A histidine sits on a strand near the start of this target, a bacterial 3D domain-containing protein. Its ring can donate or accept a hydrogen bond, and it also offers a flat face for another side chain to rest against. The rounds below compared variants of a 77-residue minibinder against this protein, with each mutation made on the current lead, meaning the best design so far. All the structures and binding effects described here were predicted by computer, and none was measured.

Target sequence: MIAEHTVVATAYSSTPDQTDDTPFTTASGTTVRDGIVATNFLPFGTLIRIPKLFGDKIFVVEDRMNRRYKTRIDIWFPERELAKIFGIKKVSIEVVAMAPQN

Starting binder sequence: GDDDRRRRDRPIDPDELELQKSFANSIMDQVDRSGRRGRKVDRIIRAYRRFRRAVENGASDNEILDAFEDLSRTFYN

The two are predicted to dock like this:
């Protein structure tokens, strides 16, 4: 464990637009998938856990979120209803590894 | 430009500053526990002190935020 932080966690999903596939491409250039989180305070490729909510599940930082949020994470969900059910929570995260520097 | 930052969404957590302080303290706890020394550690300590002073002196939100981002960038990069 590299560090532990208390953050606000929210959720988002990717909704297909009629003509635009950009909702599925993350800010780091990857394709959204289960286990991706967005945040503005960790480098891309950082691995985290959210023990209280997701146990040992490993998330990877591959996306950014609205620049106004500097201490939040945004958890990707495959469906909008799942993201709505998640809501907004204050949780502890564990930074477990860093990506190699680019 | 577009000045829509007043647009009403769900309110931002009013305790954002307390989360930033908690984040900064967690970084310093890791630095202290690691026992590491060197130029990177010195930069982290200076960034932390800049953040704490900005908060203590009631600097602008933008200055506090800039110090917070600098601390995070210095520790994780």
């Amino acid at each position: 464990m590299i560090a532990e932080h208390t953050v606000v966690a929210t959720a988002y999903s990717s909704t297909p637009d009629q003509t635009d596939d950009t909702p599925f491409t993350t800010a780091s250039g990857t394709t959204v998938r289960d286990g991706i989180v967005a945040t503005n305070f960790l480098p891309f490729g950082t691995l985290i856990r959210i023990p209280k909510l997701f146990g040992d599940k490993i998330f990877v930082v591959e996306d950014r979120m609205n620049r106004r949020y500097k201490t939040r994470i945004d958890i990707w969900f495959p469906e909008r209803e799942l993201a709505k059910i998640f809501g907004i929570k204050k949780v502890s995260i564990e930074v477990v590894a860093m990506a190699p520097q680019n | 430009g577009d000045d829509d930052r007043r647009r009403r969404d769900r309110p931002i957590d009013p305790d954002e500053l307390e989360l930033q302080k908690s984040f900064a303290n967690s970084i310093m706890d890791q630095v202290d526990r690691s026992g590491r020394r060197g130029r990177k550690v010195d930069r982290i300590i200076r960034a932390y002190r800049r953040f704490r002073r900005a908060v203590e002196n009631g600097a602008s939100d933008n200055e506090i935020l800039d110090a917070f981002e600098d601390l995070s960038r210095t520790f994780y990069n």

## Round 1: position 16

Changing E to Q at position 16, in the binder's second helix, made the modelled interface deteriorate. The mutation removed a negative charge while keeping nearly the same shape. Neither the starting design nor this variant could be placed on the target with confidence, so no contacts could explain the difference. The starting design remained the current lead.

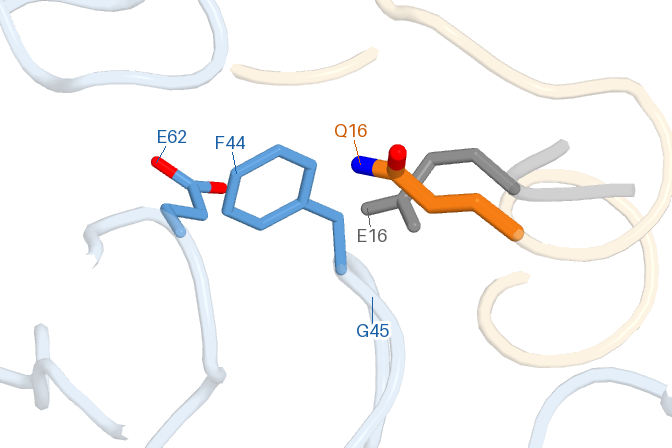
E to Q at binder position 16, with the old binder laid onto the new pose, the old side chain in gray, the new one in orange and target residues F44, G45 and E62 in blue. Here and below, any dashes link polar atoms that lie close in one sampled model; some don't hold up in repeat predictions, and the text doesn't count them.

## Round 2: position 5

R to P at position 5, in the binder's first helix, left the modelled interface about the same. Proline restricts the backbone and lacks arginine's charge, but the binder's placement was uncertain with either residue. The mutation was not kept.

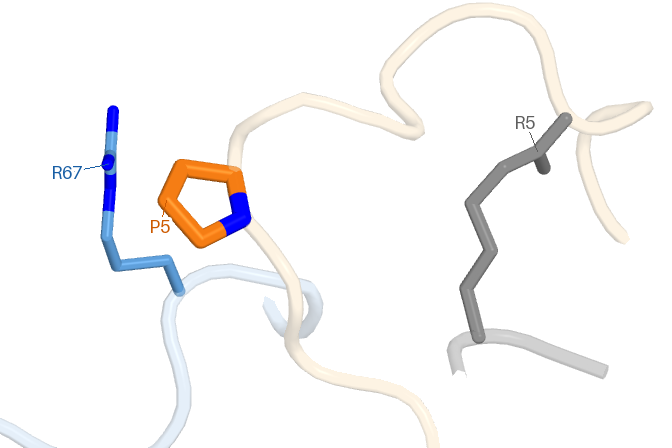
R to P at binder position 5, with the old binder laid onto the new pose and target R67 drawn.

## Round 3: position 30

With Q to A at position 30, in the binder's second helix, the modelled interface improved greatly. Where the glutamine version had no reliable pose, the binder now settled with its A30 against target A3. A likely reason is that the helix passes very close to the target's strand here, leaving room for a methyl group but not for a long polar side chain. This variant became the current lead.

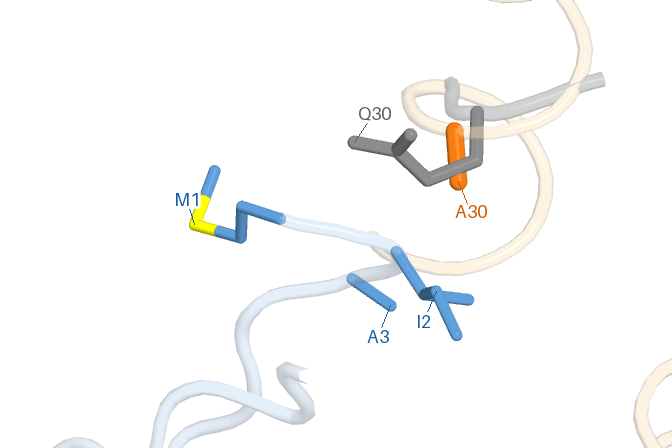
Q to A at binder position 30, shown with target M1, I2 and A3.

## Round 4: position 23

The modelled interface improved when F was changed to V at position 23, two turns back along the same helix. The phenylalanine had rested against target H5, the strand histidine, and F41 in a target loop, and the valine kept both partners. The contacts alone therefore did not explain the gain, though the smaller hydrophobic group may have fitted the space more comfortably. V23 joined A30 in the current lead.

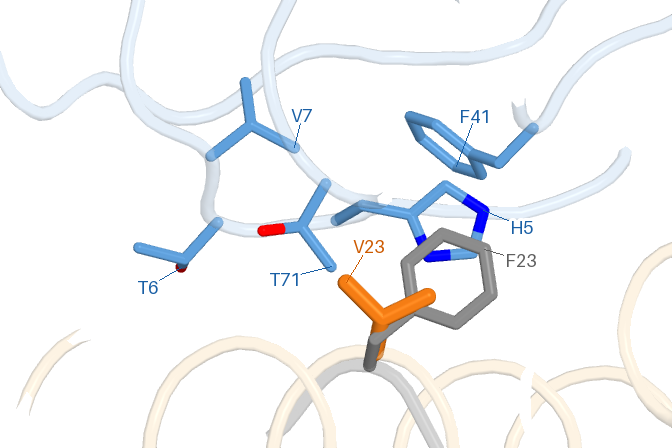
F to V at binder position 23, shown with target H5, T6, V7, F41 and T71.

## Round 5: position 26

S to T at position 26, also in the second helix, caused the modelled interface to deteriorate. The serine had made hydrogen bonds to the backbone of target E4 and to target H5, whereas the threonine only leaned on H5. Its extra methyl group may have disturbed a close polar fit.

The binder also shifted. Its E16 gained a salt bridge with target R72, its Q20 reached target K70, and its L19 moved from target V8 to V7, while A30 lost touch with target A3. The current lead kept its serine.

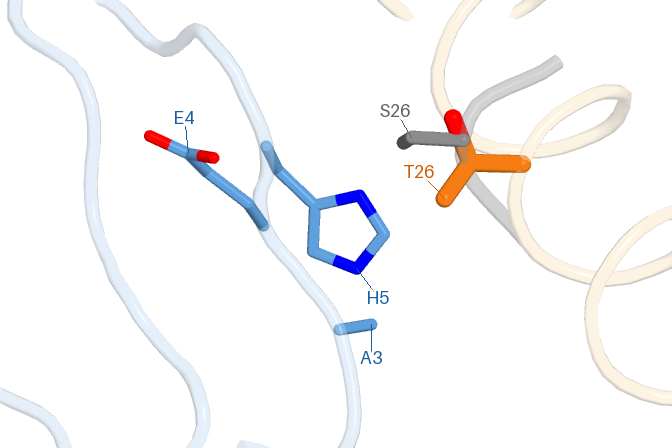
S to T at binder position 26, shown with target A3, E4 and H5.

## Round 6: position 26

After S to N at position 26, the modelled interface deteriorated sharply. Serine's hydrogen bonds to target E4 and H5 gave way to a binder with no dependable placement. Asparagine can form hydrogen bonds too, but its larger side chain probably could not make them in the same space. The mutation was dropped.

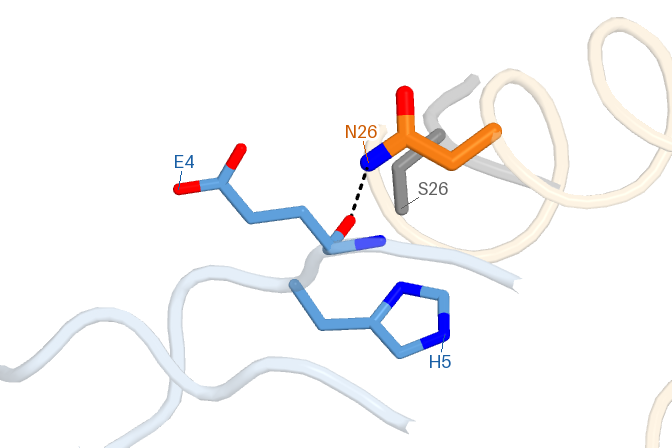
S to N at binder position 26, shown with target E4 and H5.

## Round 7: position 10

R to Y at position 10, in a binder loop, made little difference to the modelled interface. The arginine had no consistent partner, while the tyrosine lay against target R68, and binder E16 picked up a contact with target K70. These added contacts brought no clear predicted benefit, and the current lead retained R10.

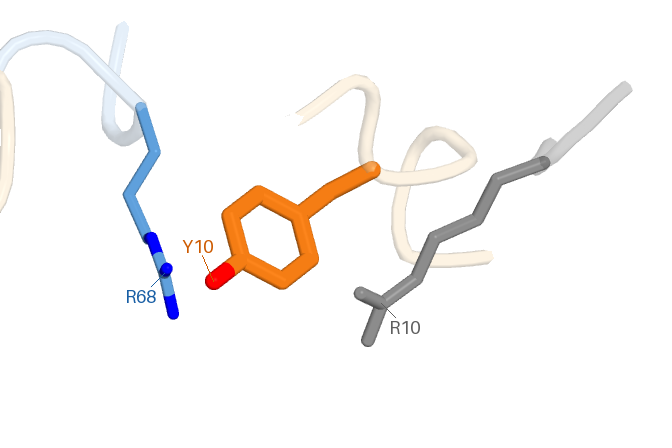
R to Y at binder position 10, with the old binder laid onto the new pose and target R68 drawn.

## Round 8: position 33

The modelled interface deteriorated with R to E at position 33, toward the end of the binder's second helix. The arginine had only grazed target M1 and A3, and the glutamate made no lasting contact. Losing that light touch may have mattered, as may reversing the charge near a target strand that carries the acidic E4. R33 stayed.

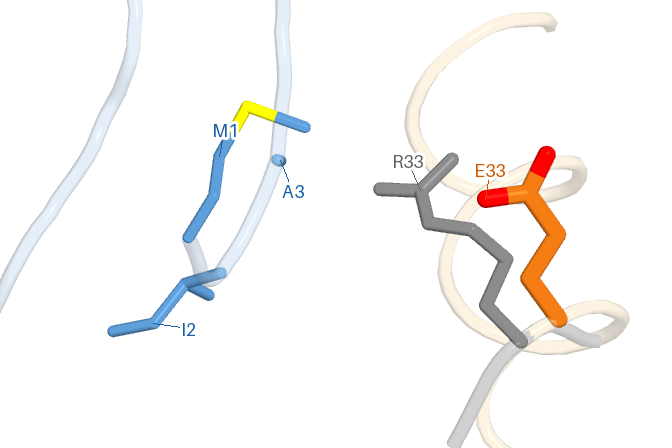
R to E at binder position 33, shown with target M1, I2 and A3.

## Round 9: position 16

E to Y at position 16 brought a large deterioration in the modelled interface. In the current lead, the glutamate formed a hydrogen bond with target T71, but with tyrosine the binder could no longer be positioned with confidence. A bulky, neutral ring was apparently a poor substitute for a flexible acidic group beside this target loop, and it was not adopted.

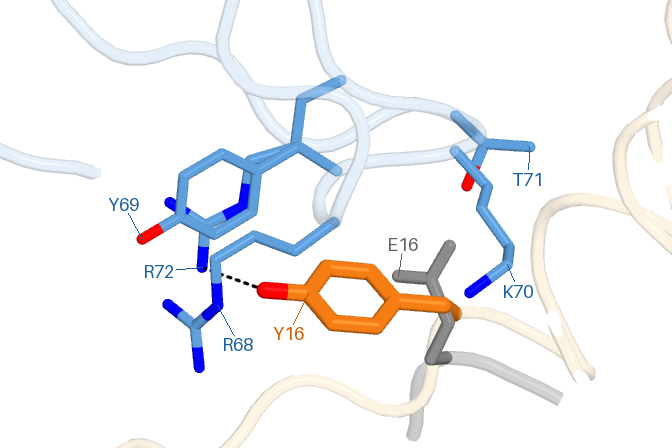
E to Y at binder position 16, shown with target R68, Y69, K70, T71 and R72.

## Round 10: position 27

When I was changed to F at position 27, in the second helix, the modelled interface deteriorated greatly. The isoleucine had just brushed target H5, and the phenylalanine pressed against it more fully. The ring may have crowded a histidine that already accommodated binder V23 and S26, so that more contact meant a poorer fit. The current lead kept I27.

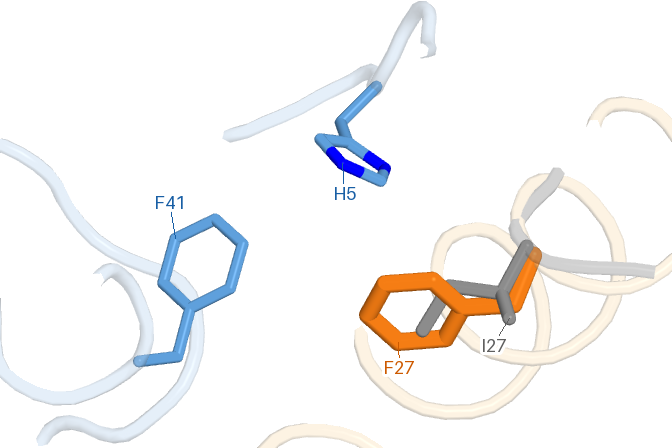
I to F at binder position 27, shown with target H5 and F41.

## Round 11: position 30

A to V at position 30 made the modelled interface deteriorate steeply. Both residues sat against target A3, so no lost partner accounted for the result. Taken with the glutamine variant, it suggested a tight limit on size, although valine's lower preference for helices could also have contributed. Alanine remained in place.

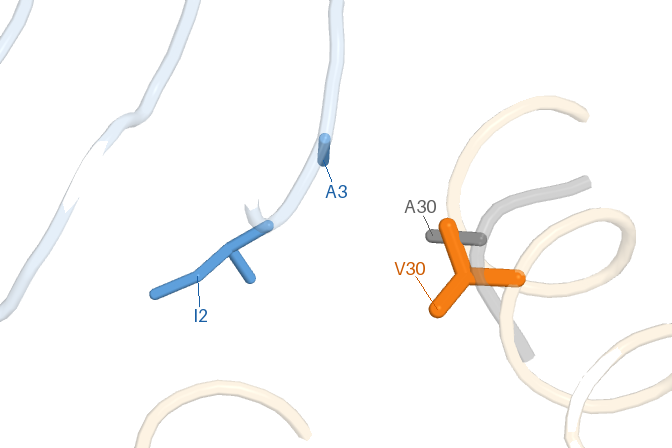
A to V at binder position 30, shown with target I2 and A3.

## Round 12: position 77

At the binder's C-terminus, N to L at position 77 led the modelled interface to deteriorate. The asparagine had scarcely reached target P43, whereas the leucine nestled against it, and binder L19 gained a contact with target V7. Leucine against proline is a reasonable hydrophobic pairing, so the contacts left this loss unexplained. The mutation was set aside.

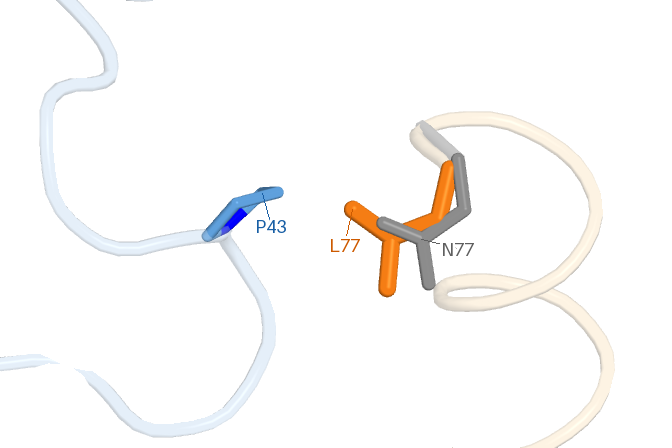
N to L at binder position 77, shown with target P43.

## Round 13: position 16

The modelled interface deteriorated severely with E to G at position 16. Glutamate's hydrogen bond to target T71 disappeared, and the glycine found no stable partner. Glycine can loosen a helix, but glutamine and tyrosine had also fared worse here, which pointed to a role for the acidic group itself beside the target's positively charged loop. E16 was retained.

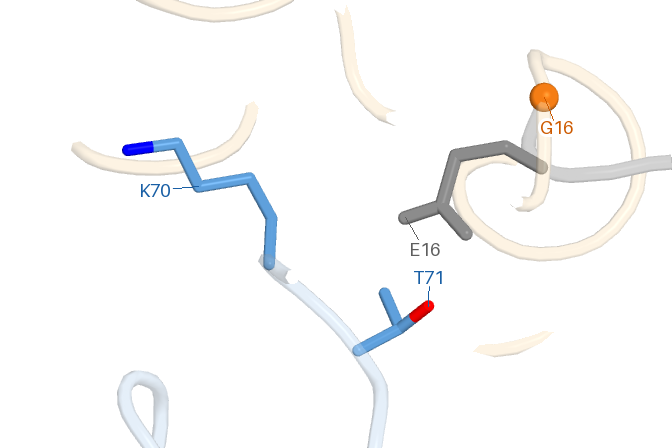
E to G at binder position 16, shown with target K70 and T71.

## Round 14: position 65

L to D at position 65, in the binder's fourth helix, produced a large improvement in the modelled interface. Both side chains lay against target K70, but aspartate brought a negative charge close to the lysine. That plausibly suited the site better, even though no salt bridge between the two appeared. Binder Q20 also gained a contact with K70, and binder F68 with target F41. The variant became the current lead, carrying V23, A30 and D65.

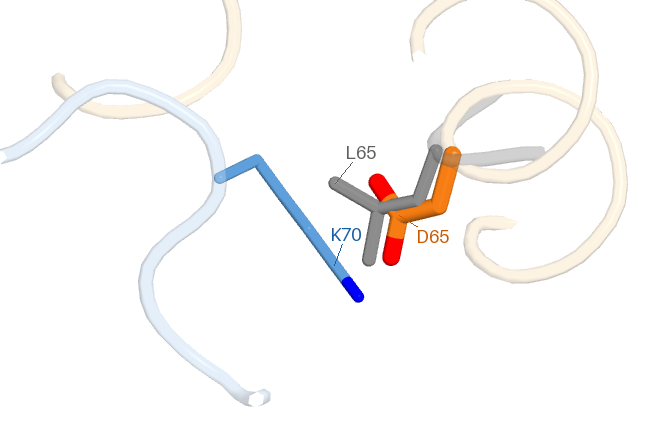
L to D at binder position 65, shown with target K70.

## Round 15: position 19

With L to N at position 19, in the second helix, the modelled interface held roughly steady. The leucine had rested on target V8 and T71, while the asparagine only skimmed those residues and K90, and the binder shifted its pose. Close hydrophobic contact here therefore seemed dispensable. With no clear gain from the change, the current lead kept L19.

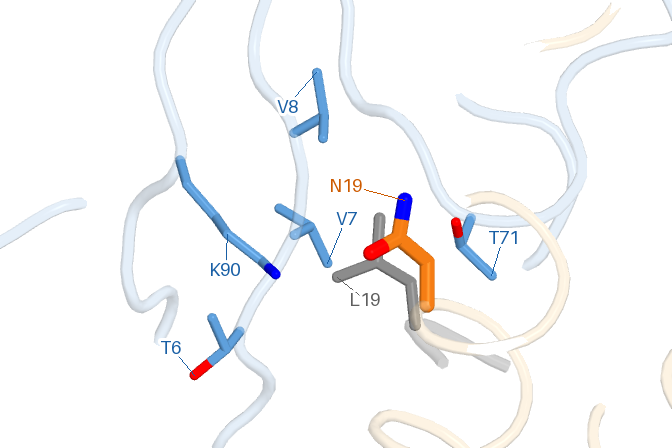
L to N at binder position 19, shown with target T6, V7, V8, T71 and K90.

## Round 16: position 26

Changing S to A at position 26 made the modelled interface deteriorate greatly. Without serine's hydroxyl, the hydrogen bonds to the target's E4 backbone and H5 were replaced by faint contacts. Binder A30 also came away from target A3, and a new hydrogen bond from binder R33 to the backbone of target I2 did not compensate. Since threonine, asparagine and alanine all fell short, this position appeared to need both small size and a well-placed hydroxyl. S26 stayed.

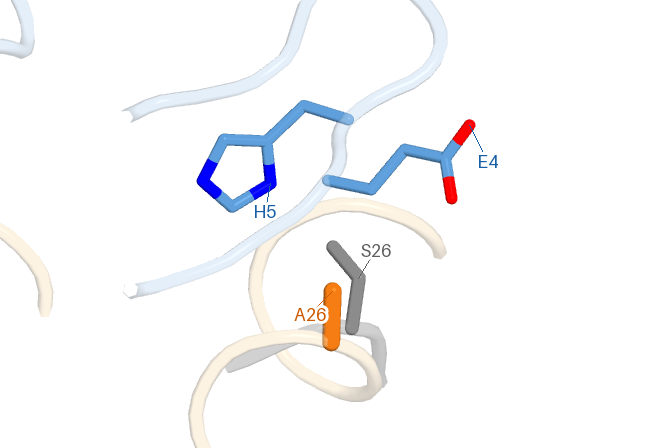
S to A at binder position 26, shown with target E4 and H5.

## The resulting design

The best design overall came from round 14 and combined F to V at position 23, Q to A at position 30 and L to D at position 65. Its modelled interface was greatly improved over the start, and its pose was predicted with confidence.

Final binder sequence: GDDDRRRRDRPIDPDELELQKSVANSIMDAVDRSGRRGRKVDRIIRAYRRFRRAVENGASDNEIDDAFEDLSRTFYN

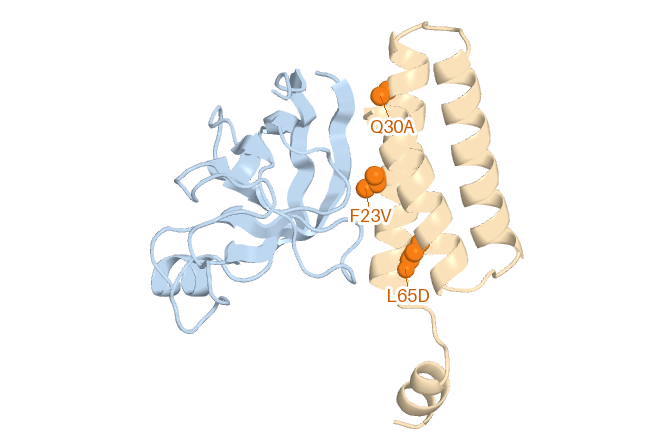
The whole final complex, with the target in pale blue, the binder in pale orange and the side chains that differ from the start as orange spheres.

## What this target wants from a binder

The predictions favored compact side chains where the binder's second helix met the target's N-terminal strand. That meant alanine at position 30 against target A3, serine at 26 bonding to the E4 backbone and H5, and valine at 23 among target H5, F41 and T71.

Around the target's K70 loop, they favored acidic residues. Binder E16 formed hydrogen bonds with the K70 backbone and T71, binder D65 lay against the lysine, and binder E69 made a salt bridge with it. Binder Q20 added contact there, while position 19 tolerated either leucine or asparagine.

The fourth helix supplied the aromatic contacts. Binder F68 met target F41, K70 and T71, and binder F75 covered target I2 and A3. Binder Y76 hydrogen-bonded to target H5 while resting on L42, P43 and V95, and nearby binder S72 bonded to the backbone of target F41. These positions, like 20 and 69, were never varied, so their value was suggested only by the modelled structure.

The predictions disfavored extra bulk at binder positions 23, 27 and 30, every tested replacement of S26 or E16, glutamate at 33, and leucine at 65 or 77. Extra contacts alone were a poor guide. What fared best in the models was a close fit along the strand, a serine hydroxyl at the histidine and negative charge beside the lysine.